Scientist: The target is Immunity protein 51 of a polymorphic toxin system from Cocleimonas, possibly just one domain of it: MSNNFDPCVIEKSPINGNFTLWLSEQEGIVEWLEQKHQHSQGNIWHGIIRAFYETRELSLSDYYIEPEGDVFVAYTKTESIANSMATVILELLEKKSLMLEMADYAEKHGYF

The starting binder is a nanobody, numbered sequentially along its chain: QVQLQESGGGLVQPGGSLRLSCAASGSIEDFYGMGWYRQPPGKQREWVATITSGDRTIYADSVKGRFAISRDNAKNTVYLQMNDLKPEDTAVYYCNALTDDGESWGQGTQVTVSS

In silico complex, binder last:
């Protein structure tokens, strides 16, 4: 059973009740950033998300982030925390200026 | 710290409607997202609906087509219109928001759907 945060997918583990947030390969700015920095898209997303959370003084301690090539993956213990990151990703996809601002921050801080 | 306060819960017959409100202490235009969760009696809290900063609405399968989330930025309020209510919708409903202060929760409002 997945939540419809398309393109983000959130699934609950039947084993331990934890949640997995998946983001498959995306077109657009992140694709350009992938080429510019010569990193997998999963790692580009990781850097951008770290920039977003850090600039807002939000903690990533509730997430276990482990990108798998061009796929971004985060694990959480609660659904609301997974949903929160999904909404952040949706905003970054919607707002080009925000995405570019976070990418600049990530580049300057060595997160790529 | 952002504060959230739910209202509009109550007792309703199956097939009826209710509108929940969630008033926020801050400007909801600056929030990264808001949503509704519910906790049925004796069960874990479950996600119901989300509205993003771009007004994209997202629903759990169990409520899709019956519930509608919306917001009024001028009133700093998010709503949950609940139609065709069923006994299974009986729960305490919680408002949730992600802001620069992190995740915030309201105290909840009881919805009881019973004959």

How does it sit?

Colleague: Every structure and outcome here is computed, and none is measured. The binder's framework does much of the touching: Tyr37 and Trp105 rest on target Ser80, Tyr37 hydrogen-bonds to Asn83, and Trp47 lies against Asn3, Phe5 and Glu79. In CDR2, Thr50 and Ile58 meet target Phe5, while Arg56 hydrogen-bonds to the backbone of Asp6. CDR1's Tyr32 contacts target Phe52 and the target's own Arg56. From CDR3, Leu98 leans on target Ser84 and Glu103 hydrogen-bonds to Ser80.

Scientist: Take that as the template, our running best. What does R56S do?

Colleague: It comes out far behind in the prediction. Binder Arg56 reaches the backbone of target Asp6, whereas the short serine bonds to Glu94. New contacts appear elsewhere, including binder Ser53 with target Glu91, but apparently cannot replace the arginine's hold.

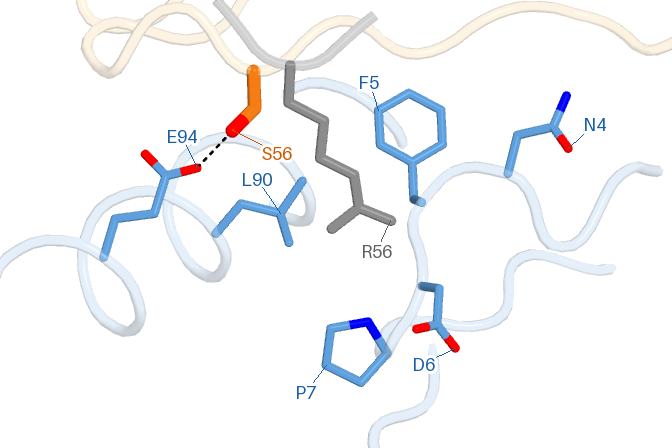
R56S near target Asp6 and Glu94, with the old side chain gray, the new one orange and target residues blue. The close-ups each come from a single predicted structure, whose polar contacts are dashed; the text goes by what most predictions agree on, which may be fewer bonds.

Scientist: How about T52W with L98K?

Colleague: The pair is predicted to diminish binding sharply, and the binder has no reliable placement. Its Thr52 only grazes target Leu90 in the template, and Leu98 rests on Ser84. Tryptophan's bulk or lysine's charge could be responsible.

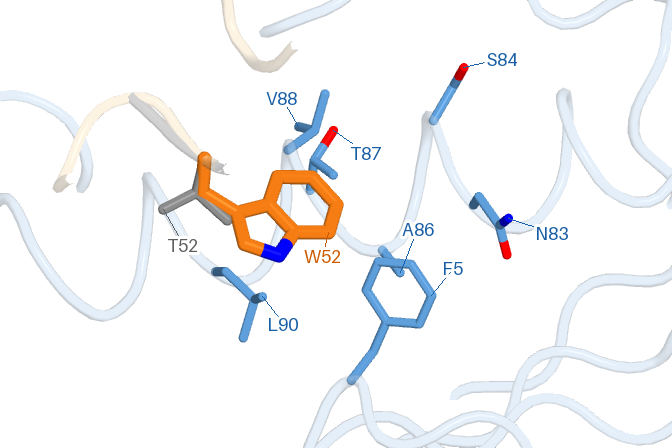
T52W laid onto the earlier design's pose, near target Thr87 and Leu90.

Scientist: And R56N with I58L?

Colleague: That variant falls behind in the prediction. Binder Asn56 gives up the bond to target Asp6 and merely brushes Glu94. Binder Leu58 keeps isoleucine's contact with target Phe5 but loses Asn4. The missing arginine is a plausible cause, though the swaps aren't separated.

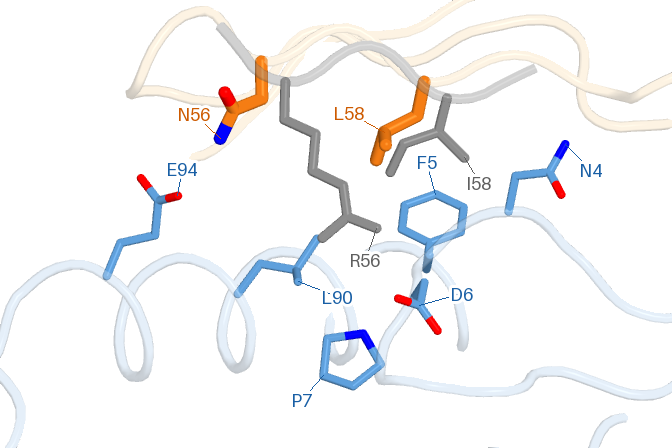
R56N and I58L beside target Asn4, Phe5, Asp6 and Glu94.

Scientist: What happens with L98D?

Colleague: Predicted binding drops steeply. The leucine lying against target Ser84 becomes a short, charged side chain, and no convincing pose emerges. Probably that helix face favors nonpolar cover, and an aspartate is costly to strip of water.

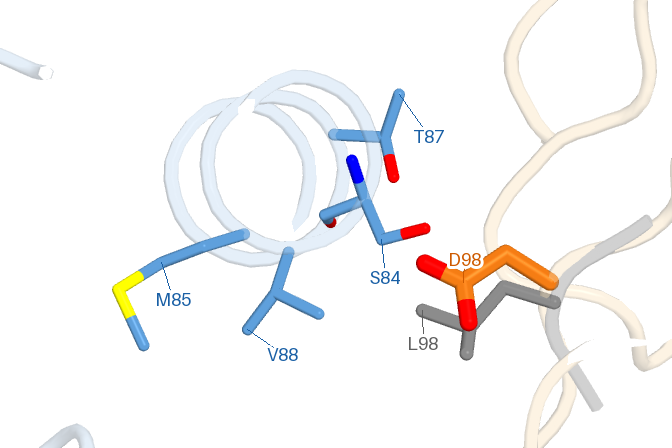
L98D laid onto the earlier design's pose, near target Ser84 and Thr87.

Scientist: Suppose CDR2 gets T50I and T52F.

Colleague: Together they come out far behind in the prediction, with the docking left uncertain. The template's threonines sit against target Phe5 and at the edge of Leu90. Those neighbors are hydrophobic, but there may be too little room for larger side chains.

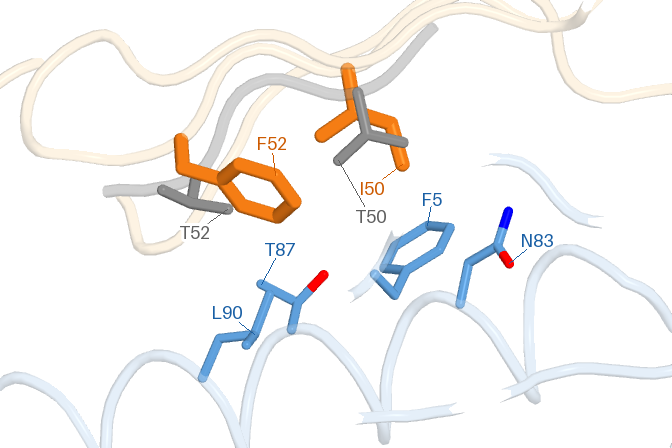
T50I and T52F near target Phe5 and Leu90.

Scientist: Where does I58S land?

Colleague: Ahead in the prediction, so it becomes the template. Isoleucine's packing on target Asn4 and Phe5 gives way to a hydrogen bond with the Asn4 backbone. Elsewhere, binder Ser53 bonds to target Glu91, Leu98 reaches Thr87, and Asp100 meets target Arg56, against which Tyr32 stops packing. The benefit may come from this wider settling.

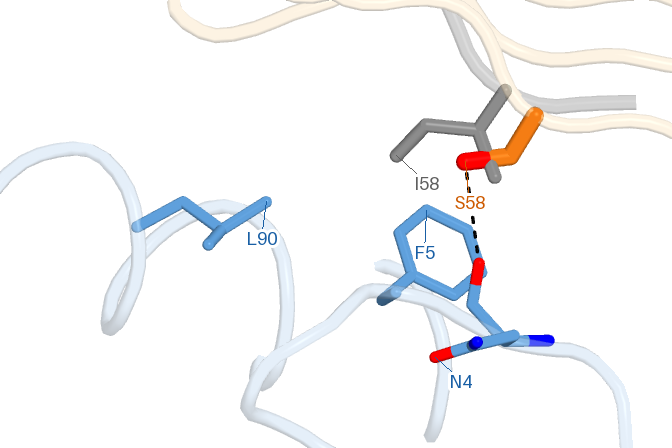
I58S beside target Asn4 and Phe5.

Scientist: On that template, what about E103S?

Colleague: It is predicted to diminish binding greatly. Binder Glu103 hydrogen-bonds to target Ser80 and Ser84, and with serine the complex has no dependable arrangement. A carboxylate suits those hydroxyls, and serine is presumably too short to stand in.

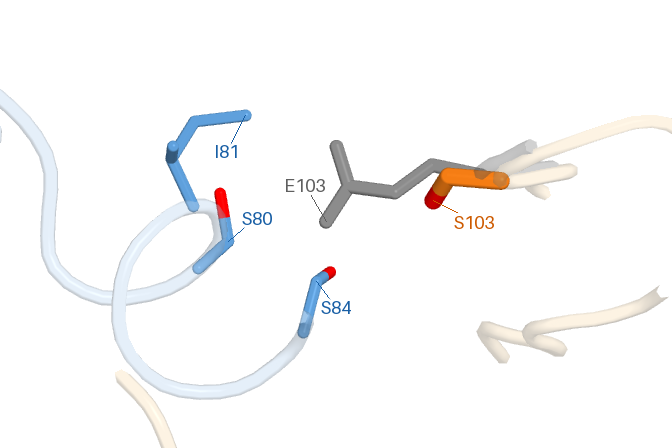
E103S near target Ser80, Ile81 and Ser84.

Scientist: What do R56Y and D101S give together?

Colleague: A variant far behind in the prediction. Binder Arg56 bonds to target Asp6 and now lies on Leu90, while tyrosine only skims Glu94. In CDR3, Ser101 loses aspartate's faint touch on target Leu58. The arginine looks the larger loss, but that is an inference.

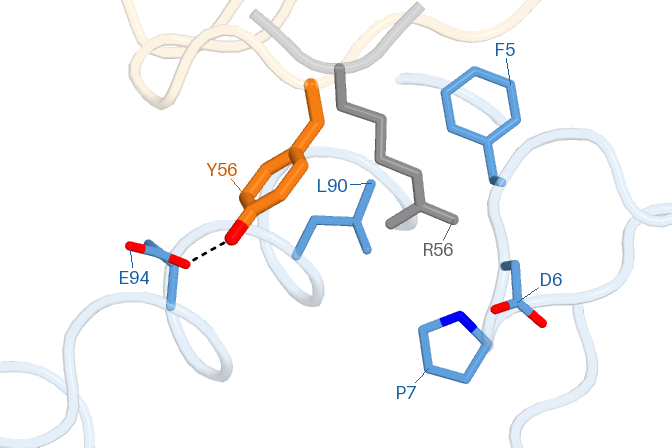
R56Y near target Asp6, Leu90 and Glu94.

Scientist: And R56L with L98S?

Colleague: This pair is predicted to diminish binding, and the nanobody docks differently. Binder Leu56 lies on target Phe52, Val88 and Glu91, away from Asp6. Binder Ser98 contacts target Ser80 and Ile81, where leucine covers Ser84 and Thr87. Changing both anchors seems to favor a poorer arrangement.

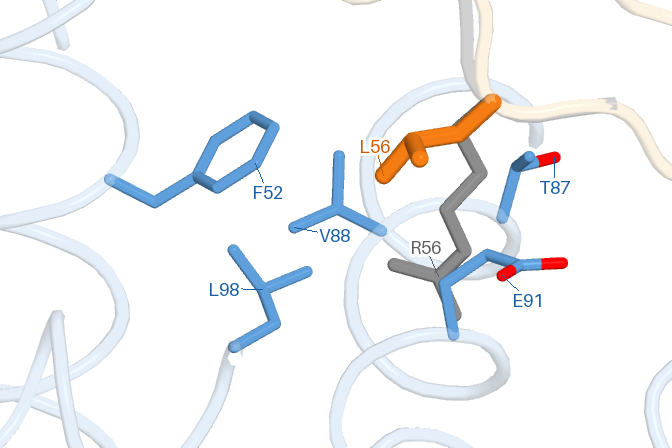
R56L with the old binder laid onto the new pose, near target Phe52, Val88 and Glu91.

Scientist: How does T99F fare?

Colleague: It trails by a wide margin in the prediction, without a trustworthy pose. Binder Thr99 hardly reaches target Leu58, so lost contacts don't explain this. The ring might disturb the shape of CDR3.

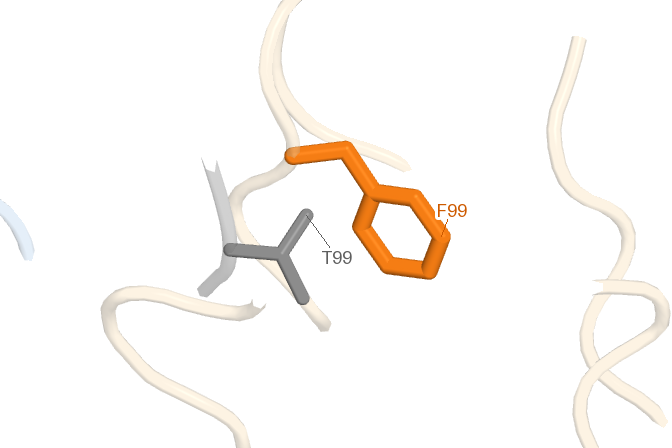
T99F, with no target residue close enough to be drawn.

Scientist: Next door, what about D100N?

Colleague: Predicted binding falls heavily. Binder Asp100 forms a salt bridge with target Arg56, and with asparagine the binder's position becomes uncertain. The two side chains are nearly the same size, which points to the negative charge as what matters.

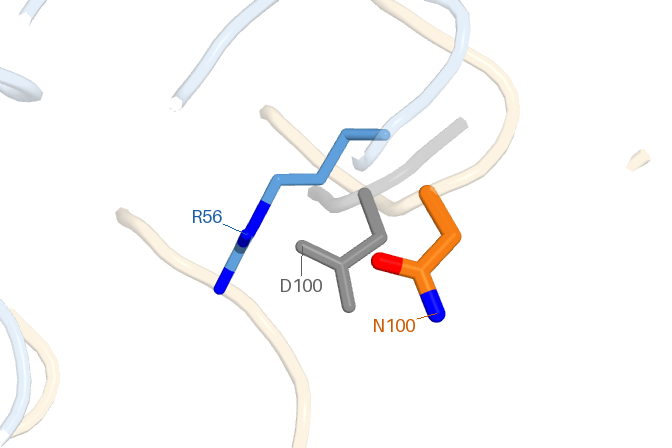
D100N beside target Arg56.

Scientist: Consider Y32L with D101Y.

Colleague: That comes out about level in the prediction, so the template stays. Binder Leu32 keeps target Phe52 but loses tyrosine's contact with Glu91 and its hydrogen bond to target Arg56. Binder Tyr101 settles against target Glu57, where aspartate just grazes Leu58. A loss and a gain may be cancelling.

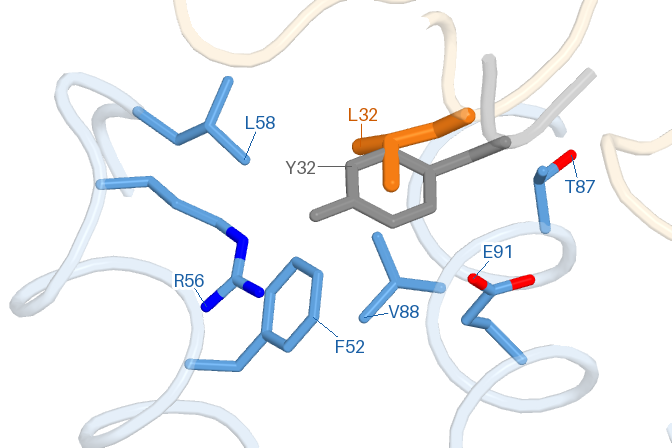
Y32L near target Phe52, Arg56 and Glu91.

Scientist: What does D100Y do?

Colleague: It lands far behind in the prediction, and no clear binding mode remains. Like asparagine, tyrosine cannot form aspartate's salt bridge with target Arg56. An aromatic ring can stack on arginine, but that seems no substitute here.

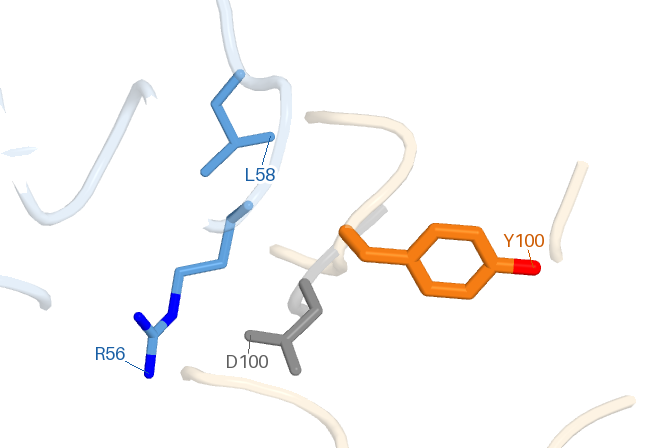
D100Y near target Arg56 and Leu58.

Scientist: And D101Y alone?

Colleague: It is predicted to boost binding and becomes the template. Tyrosine trades aspartate's marginal contact with target Leu58 for packing on Glu57, perhaps also easing repulsion near that acidic residue. Since the same swap only breaks even alongside Y32L, binder Tyr32 appears worth keeping.

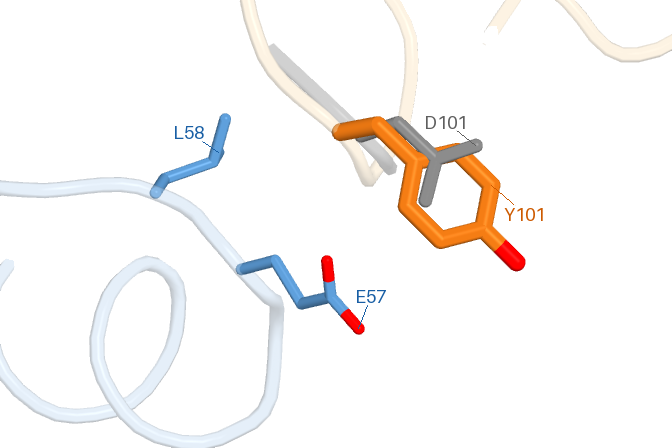
D101Y beside target Glu57 and Leu58.

Scientist: What about reversing a charge with R56E?

Colleague: The prediction puts it far behind, with no settled pose. Glutamate cannot donate binder Arg56's hydrogen bond to the target Asp6 backbone, and has less chain to lay on Leu90. Nearby Asp6 and Glu94 probably repel it too.

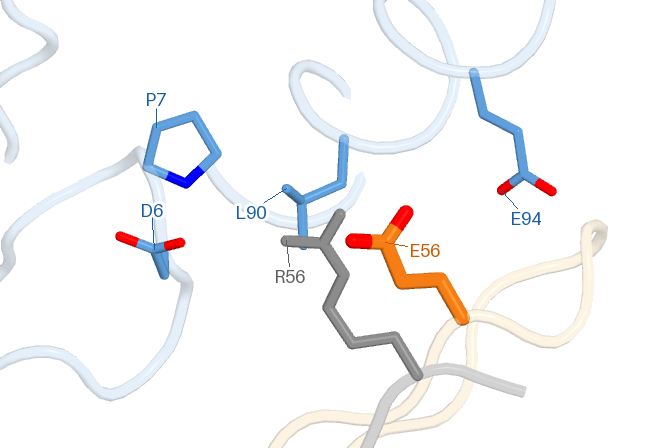
R56E near target Asp6, Leu90 and Glu94.

Scientist: How do T57L and S58L do?

Colleague: They come out ahead in the prediction, and both enter the template. Binder position 57 has no consistent target contact with either side chain. At 58, leucine gives up serine's bond to target Asn4 and packs on Phe5, a natural hydrophobic partner. That may be the gain, though an indirect effect of Leu57 can't be excluded.

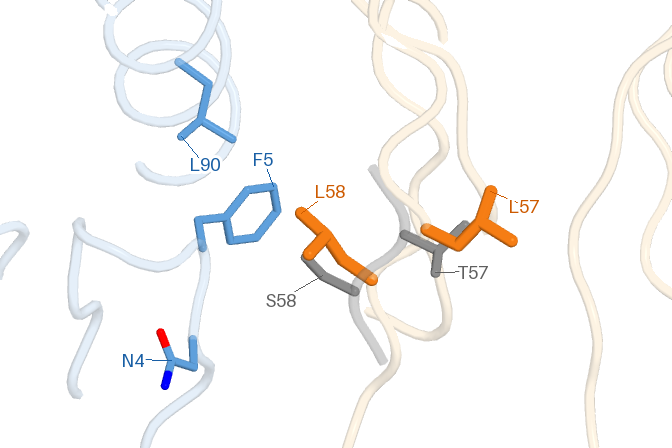
T57L and S58L near target Asn4 and Phe5.

Scientist: What about S53Y with L98F?

Colleague: That combination is predicted to diminish binding. Binder Tyr53 packs on target Glu91 and Lys95 but loses serine's hydrogen bond to Glu91. Binder Phe98 keeps target Ser84, loses Thr87, and reaches the target's Tyr53, Leu58 and Val88. Despite some gains elsewhere, binder Asp100 and Glu103 stop packing on target Arg56 and Ser80, so the added bulk may be displacing useful contacts.

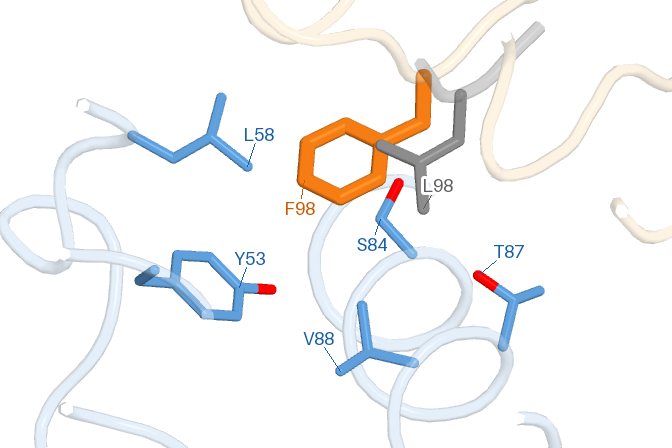
L98F among target Tyr53, Leu58, Ser84, Thr87 and Val88.

Scientist: And Y32I with R56Y?

Colleague: Far behind in the prediction, with a shifted pose. Binder Ile32 leaves tyrosine's partners for target Tyr53, Leu58 and Ser84. Binder Tyr56 abandons target Asp6 and lies along Leu90, Glu91, Glu94 and Lys95. CDR2 gains bonds to target Glu91 and Lys95, but binder Trp47 loses Glu79 and Thr50 loses Phe5. The new contacts seem a poor exchange.

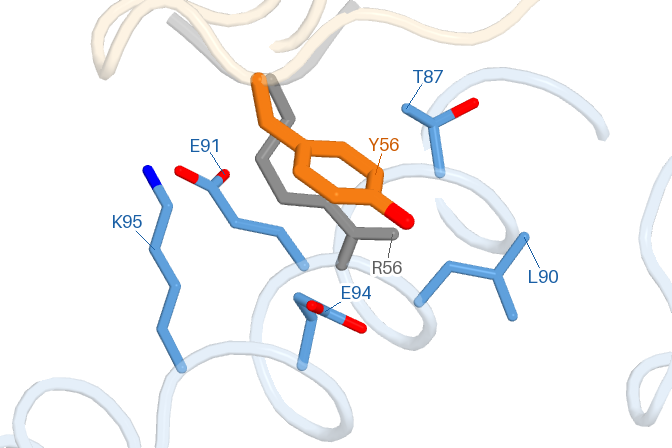
R56Y with the old binder laid onto the new pose, near target Leu90, Glu91, Glu94 and Lys95.

Scientist: Which design is best overall?

Colleague: The one carrying T57L, I58L and D101Y, with position 58 having passed through serine. It comes out far ahead of the start in the prediction, and its interface is modelled with confidence: QVQLQESGGGLVQPGGSLRLSCAASGSIEDFYGMGWYRQPPGKQREWVATITSGDRLLYADSVKGRFAISRDNAKNTVYLQMNDLKPEDTAVYYCNALTDYGESWGQGTQVTVSS

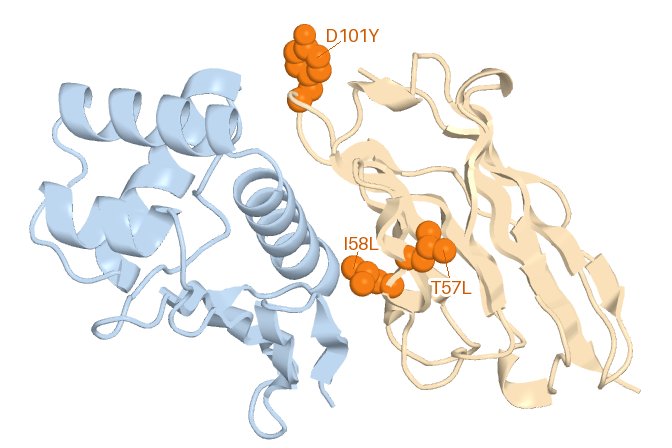
The whole final complex, target pale blue and binder pale orange, with side chains that differ from the start as orange spheres.

Scientist: So what does this target want from a binder?

Colleague: The predictions favor keeping the charged anchors: binder Arg56 for the backbone of target Asp6, Asp100 for target Arg56, and Glu103 for Ser80. They favor Tyr32 against target Phe52, Glu91 and Arg56, a small hydrogen-bonding Ser53 at Glu91, and a medium hydrophobic Leu98 over Ser84 and Thr87. Target Phe5 is covered by binder Trp47, Thr50 and Leu58, the leucine being favored in company with Leu57. Framework Tyr37, Trp47 and Trp105 hold the helix around target Glu79 to Asn83, though they are never varied. Tyrosine is preferred to aspartate at binder position 101.

The predictions argue against replacing those anchors, putting a charge at binder position 98, or placing phenylalanine at 99. Extra bulk at 50, 52, 53 and 98 also looks unfavorable, although that evidence comes only from paired swaps.